User: The target is an antibiotic biosynthesis monooxygenase from Paracoccaceae, and the binder is an 82-residue minibinder.

Target: MSTQPATITAEGAGPVLEIVTFRLLDGTDEAAFLTAAAGTEALLRERGSLVRRALVRDADGLWTDVVEWTSIEAAMAAAEAVMSHPDFAPFGAMIDPGTVTMRHAPIRWRMD

Starting binder: SIKELFELLKKAGDNFYKVPDIVWEKAFKVYLAARARGGEGYEAIVKKQAAKMRKELSKYFSEEELDEIEEAFYEFMEELRQ

This is the structural model for those sequences.
């Protein structure tokens, strides 16, 4: 087998980084949010295209959910699945919709 | 379906990654807003986000293409409503 993660930039064939930033609804308990986030793990892993994920928060309360997917198609399929799956609802319910930004970018280089 | 929407968005060429970001952000905002309201006002939320999506995509697509994308977005969001 000769398939290696490639630095493919033109047609979305290679791995992508999904970067979502948001704030939580006022008064949201962080421990409850992290519990809800943990509750999404099985759902996100189910398709076998999740490479890694980190959920971070800065000092000002801006959260960033960073997920590496094997392809843009995989990211889009996962997005559809989460929006129709009840295990995502507790996590999504704590997010302030008006604060969400989302970006996907092909990975051009990475170090492990 | 999400696949139909994806195929329409590929017409953006070199801007392909930016275009999915616009579309998915709007879909996700509909999802979050609808859940915050217990599903109340879903159609109005979809219409608001579709209008924002169309405006942001207008520099990448013709009016005819935007009509197709918007219709596909409404179909996708209705499929998710279930």
């Amino acid at each position: 087998m000769s398939t290696q993660p490639a630095t493919i930039t033109a047609e979305g064939a290679g791995p992508v980084l999904e970067i979502v930033t948001f704030r939580l609804l006022d008064g949201t308990d962080e421990a409850a949010f992290l519990t809800a986030a943990a509750g999404t793990e099985a759902l996100l892993r189910e398709r076998g295209s999740l490479v890694r994920r980190a959920l971070v928060r800065d000092a000002d309360g801006l959260w960033t959910d960073v997920v590496e997917w094997t392809s843009i198609e995989a990211a889009m399929a996962a997005a559809e699945a989460v929006m129709s799956h009840p295990d995502f609802a507790p996590f999504g319910a704590m997010i302030d919709p008006g604060t969400v930004t989302m970006r996907h970018a092909p990975i051009r280089w990475r170090m492990d | 379906s999400i696949k139909e929407l994806f195929e329409l968005l590929k017409k953006a060429g070199d801007n392909f990654y930016k275009v999915p970001d616009i579309v998915w952000e709007k879909a996700f905002k509909v999802y979050l807003a609808a859940r915050a309201r217990g599903g109340e006002g879903y159609e109005a939320i979809v219409k608001k986000q579709a209008a924002k999506m169309r405006k942001e995509l207008s520099k990448y697509f013709s009016e005819e293409e935007l009509d197709e994308i918007e219709e596909a977005f409404y179909e996708f969001m209705e499929e998710l409503r279930q």

Where do they meet?

Reply: The site spans target helices bearing Ile72, Met76, Met83 and Phe88, a stretch around Pro97, and the strand from Thr101 to Pro106. The binder's second helix makes most of the contact, assisted by its first and fourth. All structures and outcomes here come from computation, not experiment.

User: What's the likely effect of p.Ile2Val?

Reply: Likely no real change in binding. In the first helix, the shorter valine keeps isoleucine's contact with target Glu80 and also meets Met76. The starting design remains the current lead.

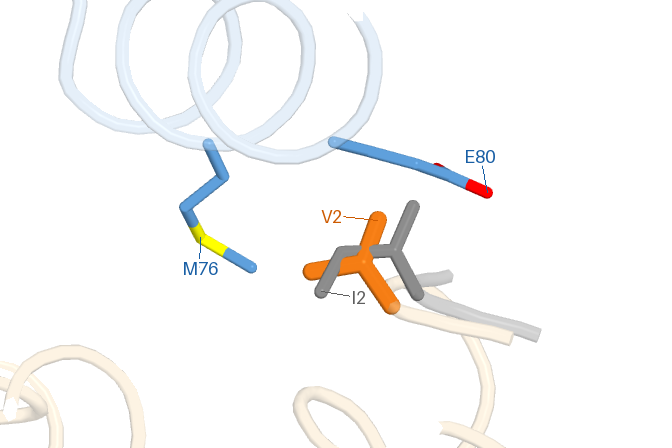
The p.Ile2Val site with target Met76 and Glu80, showing the old side chain in gray, the new in orange and target residues in blue. Throughout, dashed lines are the polar contacts of just the one model drawn; the description keeps to bonds found in a majority of the models.

User: Do p.Phe16His and p.Asp21Gly together make a better or a worse binder?

Reply: Neither; predicted binding stays comparable. Both sit in the second helix. Histidine only grazes target Ile72, where phenylalanine rested, and glycine gives up aspartate's hydrogen bonds to target His104. Binder Pro20 gains contact with target Ile72 and Met76, which may compensate.

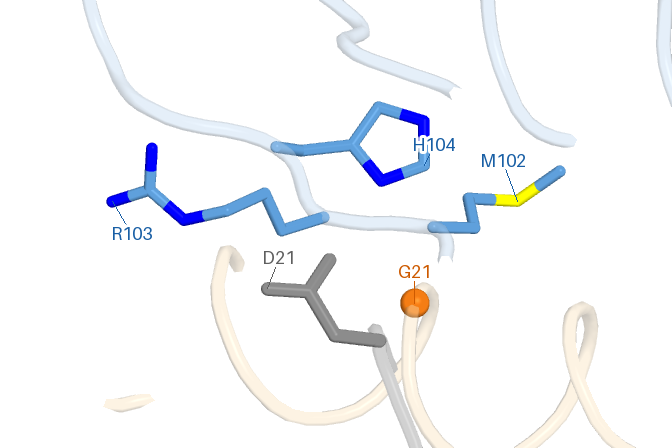
The p.Asp21Gly site with target Met102, Arg103 and His104.

User: Should p.Trp24Met go into the affinity-maturation round?

Reply: Yes; it is predicted to boost binding. Midway along the second helix, tryptophan lies against target Met76, Ala79, Glu80 and Met83. Methionine keeps Met76 and reaches Met102 and His104, while binder Pro20 settles against target Ile72 and Met76. A slimmer, flexible side chain may let the helix seat better. This mutant becomes the current lead.

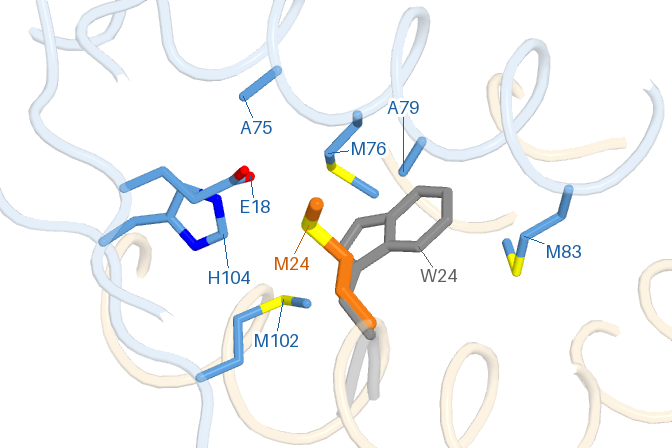
The p.Trp24Met site with target Met76, Ala79, Met83, Met102 and His104.

User: What would p.Phe16Val do?

Reply: Likely little to binding. Valine loses the ring's contacts with target Ile8 and Ile72 and only brushes Gly12. Neighboring binder Tyr17 picks up target Val16, Ile72 and His104, perhaps making up the difference.

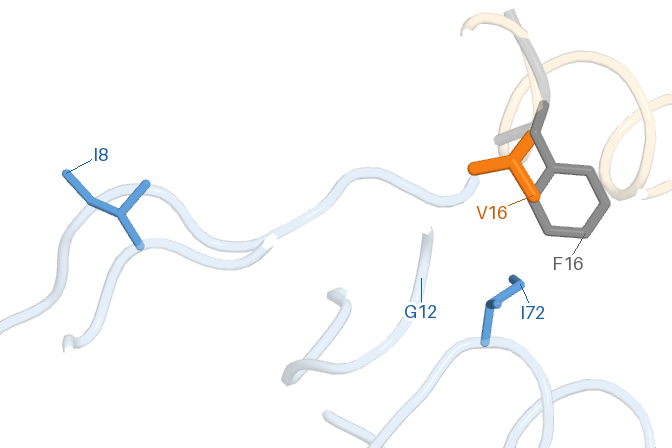
The p.Phe16Val site with target Ile8, Gly12 and Ile72.

User: Is the binder better or worse with p.Phe28Trp?

Reply: Worse, by prediction. Phenylalanine sits in a hydrophobic patch of target Met83, Phe88, Val100 and Met102. Tryptophan adds Ala79 and Val82 but leaves Val100, and binder Lys29 loses its hydrogen bond to that residue's backbone. The larger ring probably nudges the helix away from this stretch.

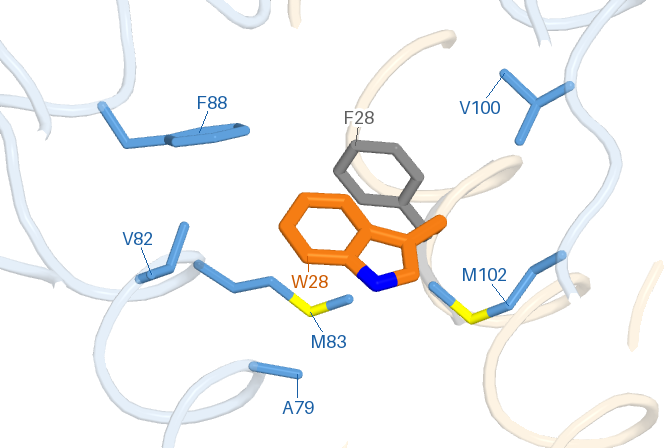
The p.Phe28Trp site with target Ala79, Val82, Met83, Phe88, Val100 and Met102.

User: Should p.Ala33Glu and p.Ala36Ile go forward together?

Reply: Yes; they are expected to strengthen binding. Near the end of the second helix, glutamate touches target Pro97 as alanine did. Ala36 had no consistent partner, whereas isoleucine reaches target Leu25 and Pro97. That added hydrophobic contact is a plausible cause, though neither mutation is assessed alone. Both join the current lead.

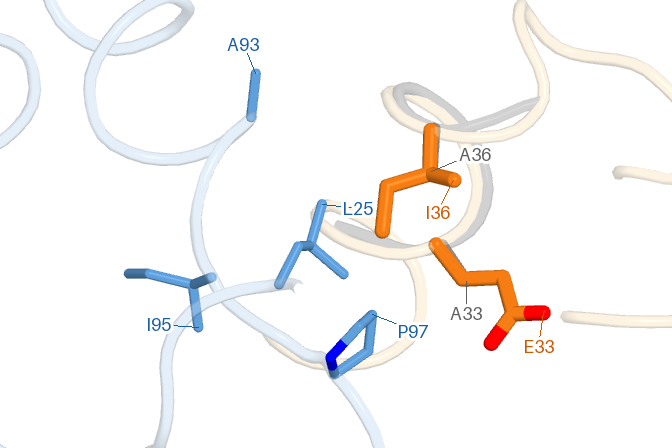
The p.Ala33Glu and p.Ala36Ile sites with target Leu25, Ala93, Ile95 and Pro97.

User: What's the likely effect of p.Met24Tyr?

Reply: Likely no real change in affinity. Tyrosine keeps target Met76, trades Met102 for Ala79 and Glu80, and hydrogen-bonds to Glu80. A ring is evidently tolerated here, so tryptophan's drawback may be its greater bulk. Methionine stays.

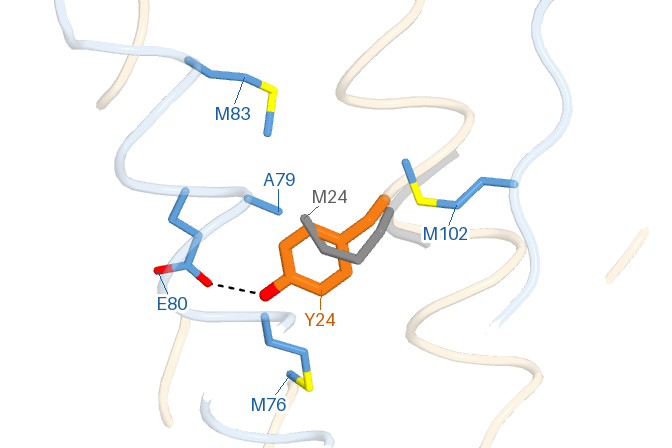
The p.Met24Tyr site with target Met76, Ala79, Glu80 and Met102.

User: Does p.Asp21Tyr make a better or a worse binder?

Reply: A worse one, as modelled. Aspartate hydrogen-bonds to the side chain and backbone of target His104. Tyrosine instead lies against Ile72, His104, Ala105 and Pro106, and binder Glu25 loses its hydrogen bond to the backbone of target Met102. Since the mutant containing Gly21 held up, bulk disturbing the fit along the strand may matter more than losing aspartate's bonds.

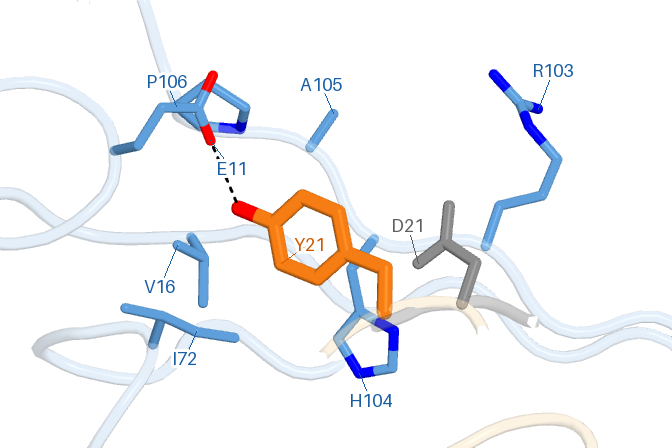
The p.Asp21Tyr site with target Ile72, Arg103, His104, Ala105 and Pro106.

User: Is p.Arg35Val worth including?

Reply: It's optional; predicted binding is about the same. Late in the second helix, arginine hardly reaches target Ala89, while valine rests against Ala89 and Ala93. These small peripheral contacts seem to add little, and the current lead keeps arginine.

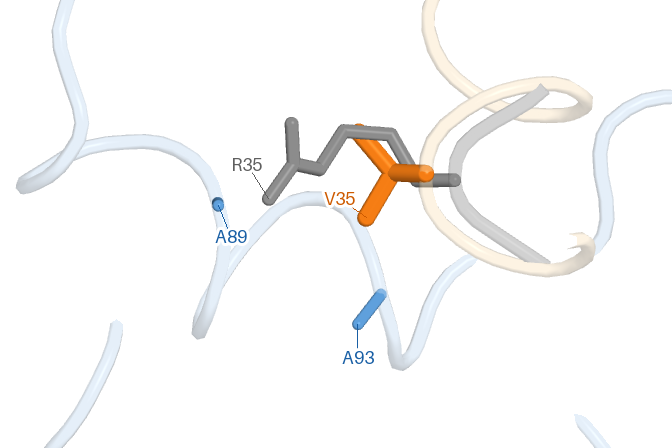
The p.Arg35Val site with target Ala89 and Ala93.

User: What should I expect from p.Leu9Phe?

Reply: Likely no real change in binding. From the first helix, leucine only skims target Met76, and phenylalanine makes fuller contact. Other binder residues already cover that methionine, which may limit the benefit.

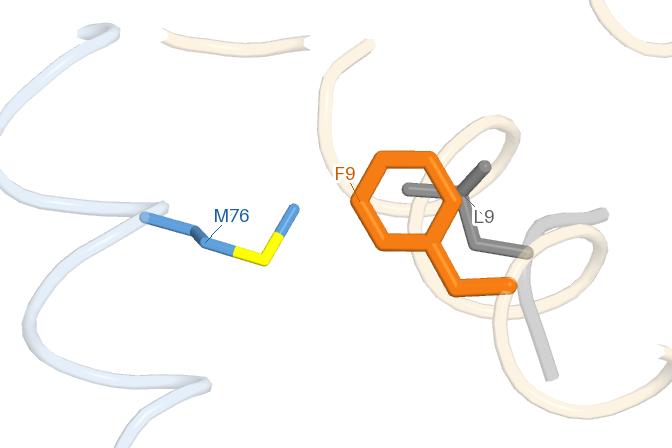
The p.Leu9Phe site with target Met76.

User: Is the binder better or worse with p.Glu25Asn and p.Leu32Trp?

Reply: Predicted to be worse. In the second helix, asparagine keeps glutamate's hydrogen bond to the backbone of target Met102 but loses contact with Thr101. Tryptophan retains leucine's target partners Gly92, Ile95 and Pro97 and adds Phe88 and Val100, both of which binder Phe28 loses. Tryptophan may be crowding its neighbor, but the mutations' effects can't be separated.

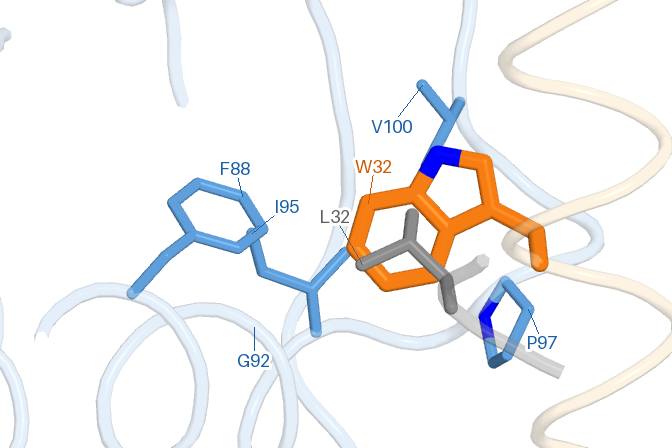
The p.Leu32Trp site with target Phe88, Gly92, Ile95, Pro97 and Val100.

User: Should p.Leu32Asn go into the maturation round?

Reply: No; it is predicted to undermine binding severely. Asparagine still touches target Gly92 and Pro97 but loses Ile95, and binder Tyr31 loses target Phe88. A polar amide is probably a poor substitute for leucine in this nonpolar hollow.

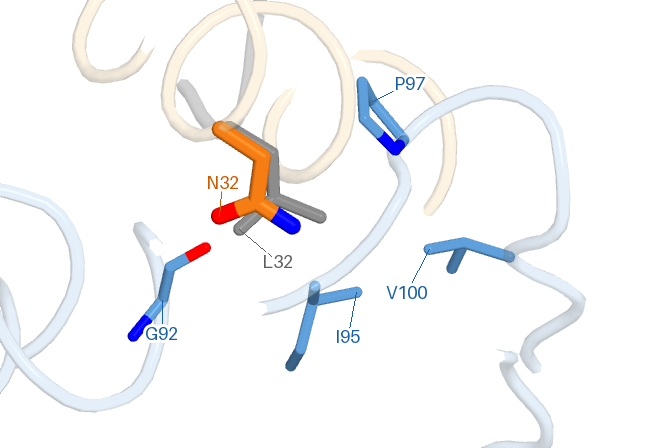
The p.Leu32Asn site with target Gly92, Ile95, Pro97 and Val100.

User: What's the likely effect of p.Phe6Ile?

Reply: Binding likely stays level. Isoleucine meets target Glu73 and Met76 just as phenylalanine does, so this first-helix position seems not to need a ring. A salt bridge appears between binder Lys10 and target Glu73, without evident benefit.

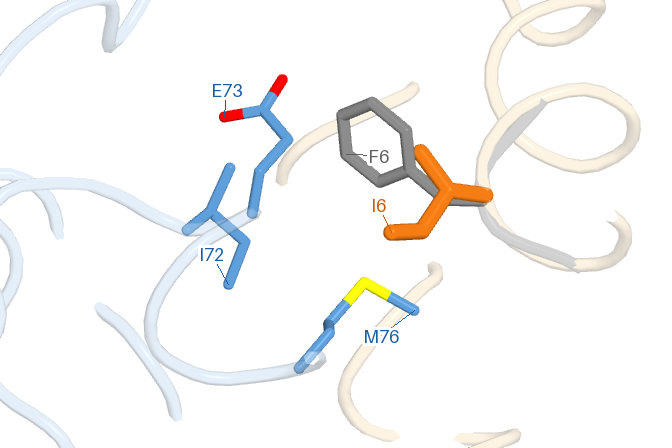
The p.Phe6Ile site with target Ile72, Glu73 and Met76.

User: Does p.Ile2His make a better or a worse binder?

Reply: Neither; computed binding is comparable. Histidine keeps isoleucine's contacts with target Met76 and Glu80, adds Ala77 and hydrogen-bonds to Glu80. At this probably exposed edge, competition from water may cancel the value of such bonds.

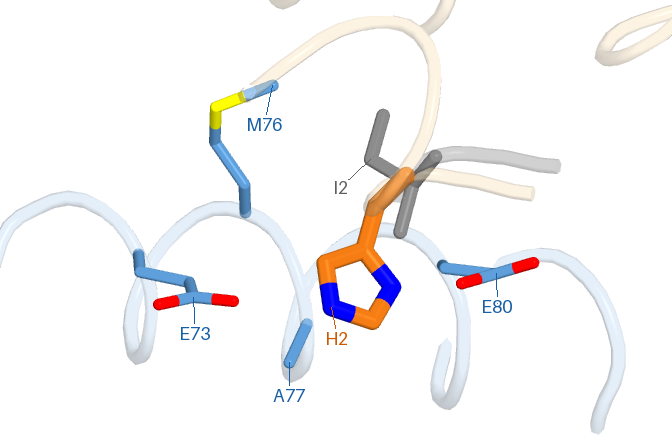
The p.Ile2His site with target Met76, Ala77 and Glu80.

User: Should p.Leu32Ser and p.Glu33Leu go forward?

Reply: No; a large loss of binding is predicted. Serine keeps only target Pro97, abandoning Gly92 and Ile95, while leucine at 33 touches Pro97 as glutamate did. Binder Phe28 also loses target Met102. The mutations aren't separated, but the resemblance to p.Leu32Asn points toward the small, polar residue at 32.

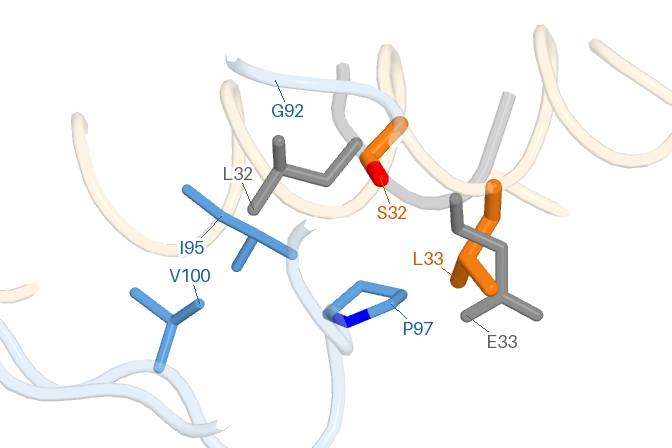
The p.Leu32Ser and p.Glu33Leu sites with target Gly92, Ile95, Pro97 and Val100.

User: What's the likely effect of p.Pro20Leu?

Reply: Likely a gain in binding. Early in the second helix, leucine meets the same target residues as proline, Ile72 and Met76, so its partners alone don't explain the gain. It may cover them more fully or make the helix more regular. Binder Phe6 and Tyr17 also gain target Ile72, as Phe16 lets go of it. This mutant becomes the current lead.

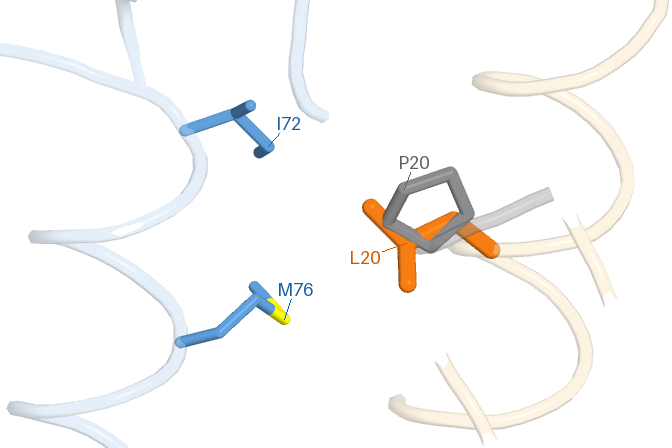
The p.Pro20Leu site with target Ile72 and Met76.

User: Is the binder better or worse with p.Leu80Met?

Reply: Neither, by prediction. From the fourth helix, methionine keeps leucine's contact with target Met83 and extends to Glu80 and Ser84. Those polar neighbors probably offer a hydrophobic side chain little, and leucine stays.

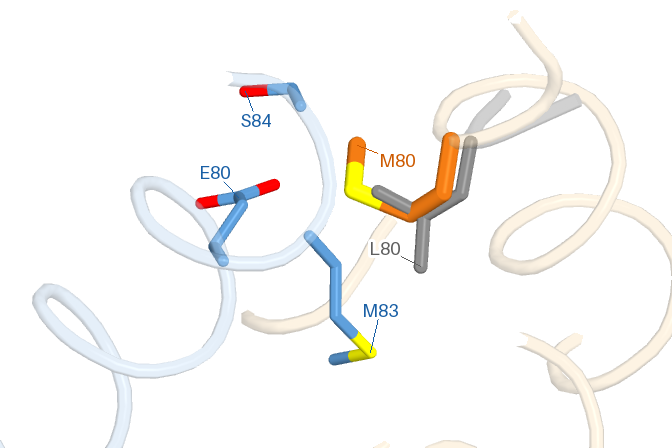
The p.Leu80Met site with target Glu80, Met83 and Ser84.

User: Which design comes out best overall?

Reply: The one carrying p.Pro20Leu, p.Trp24Met, p.Ala33Glu and p.Ala36Ile. It is predicted to bind far better than the start, with a confidently modelled interface.

Final binder: SIKELFELLKKAGDNFYKVLDIVMEKAFKVYLEARIRGGEGYEAIVKKQAAKMRKELSKYFSEEELDEIEEAFYEFMEELRQ

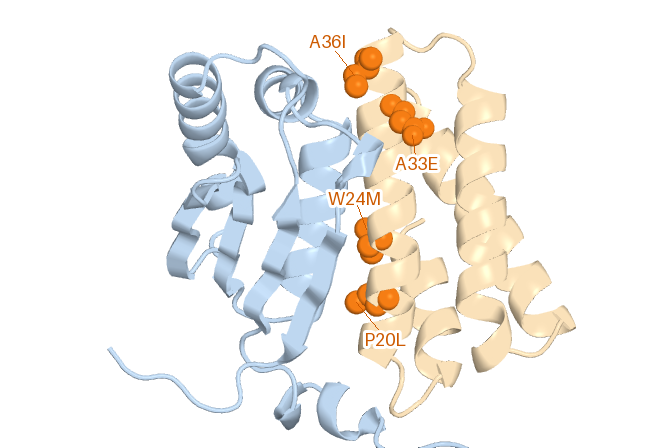
The whole final complex, with the target pale blue, the binder pale orange and side chains that differ from the start as orange spheres.

User: What does this target want from a binder?

Reply: The predictions favor a helix with a well-fitted hydrophobic face. Binder position 32 appears most sensitive and suits leucine, against target Gly92, Ile95 and Pro97. Position 28 prefers phenylalanine, among target Met83, Phe88, Val100 and Met102. Leucine at 20 covers target Ile72 and Met76, and methionine or tyrosine at 24 also meets Met76. Isoleucine at 36, introduced with Glu33, extends the face to target Leu25 and Pro97.

Binder Asp21 and Glu25 hydrogen-bond to the target strand at His104 and Met102, though the aspartate may be dispensable. Binder positions 2, 6, 9, 16, 35 and 80 tolerate the substitutions tried, and extra contacts there bring no clear gain.

The predictions argue against small polar residues at 32, tyrosine at 21, tryptophan at 24 or 28, and the pairing of Asn25 with Trp32.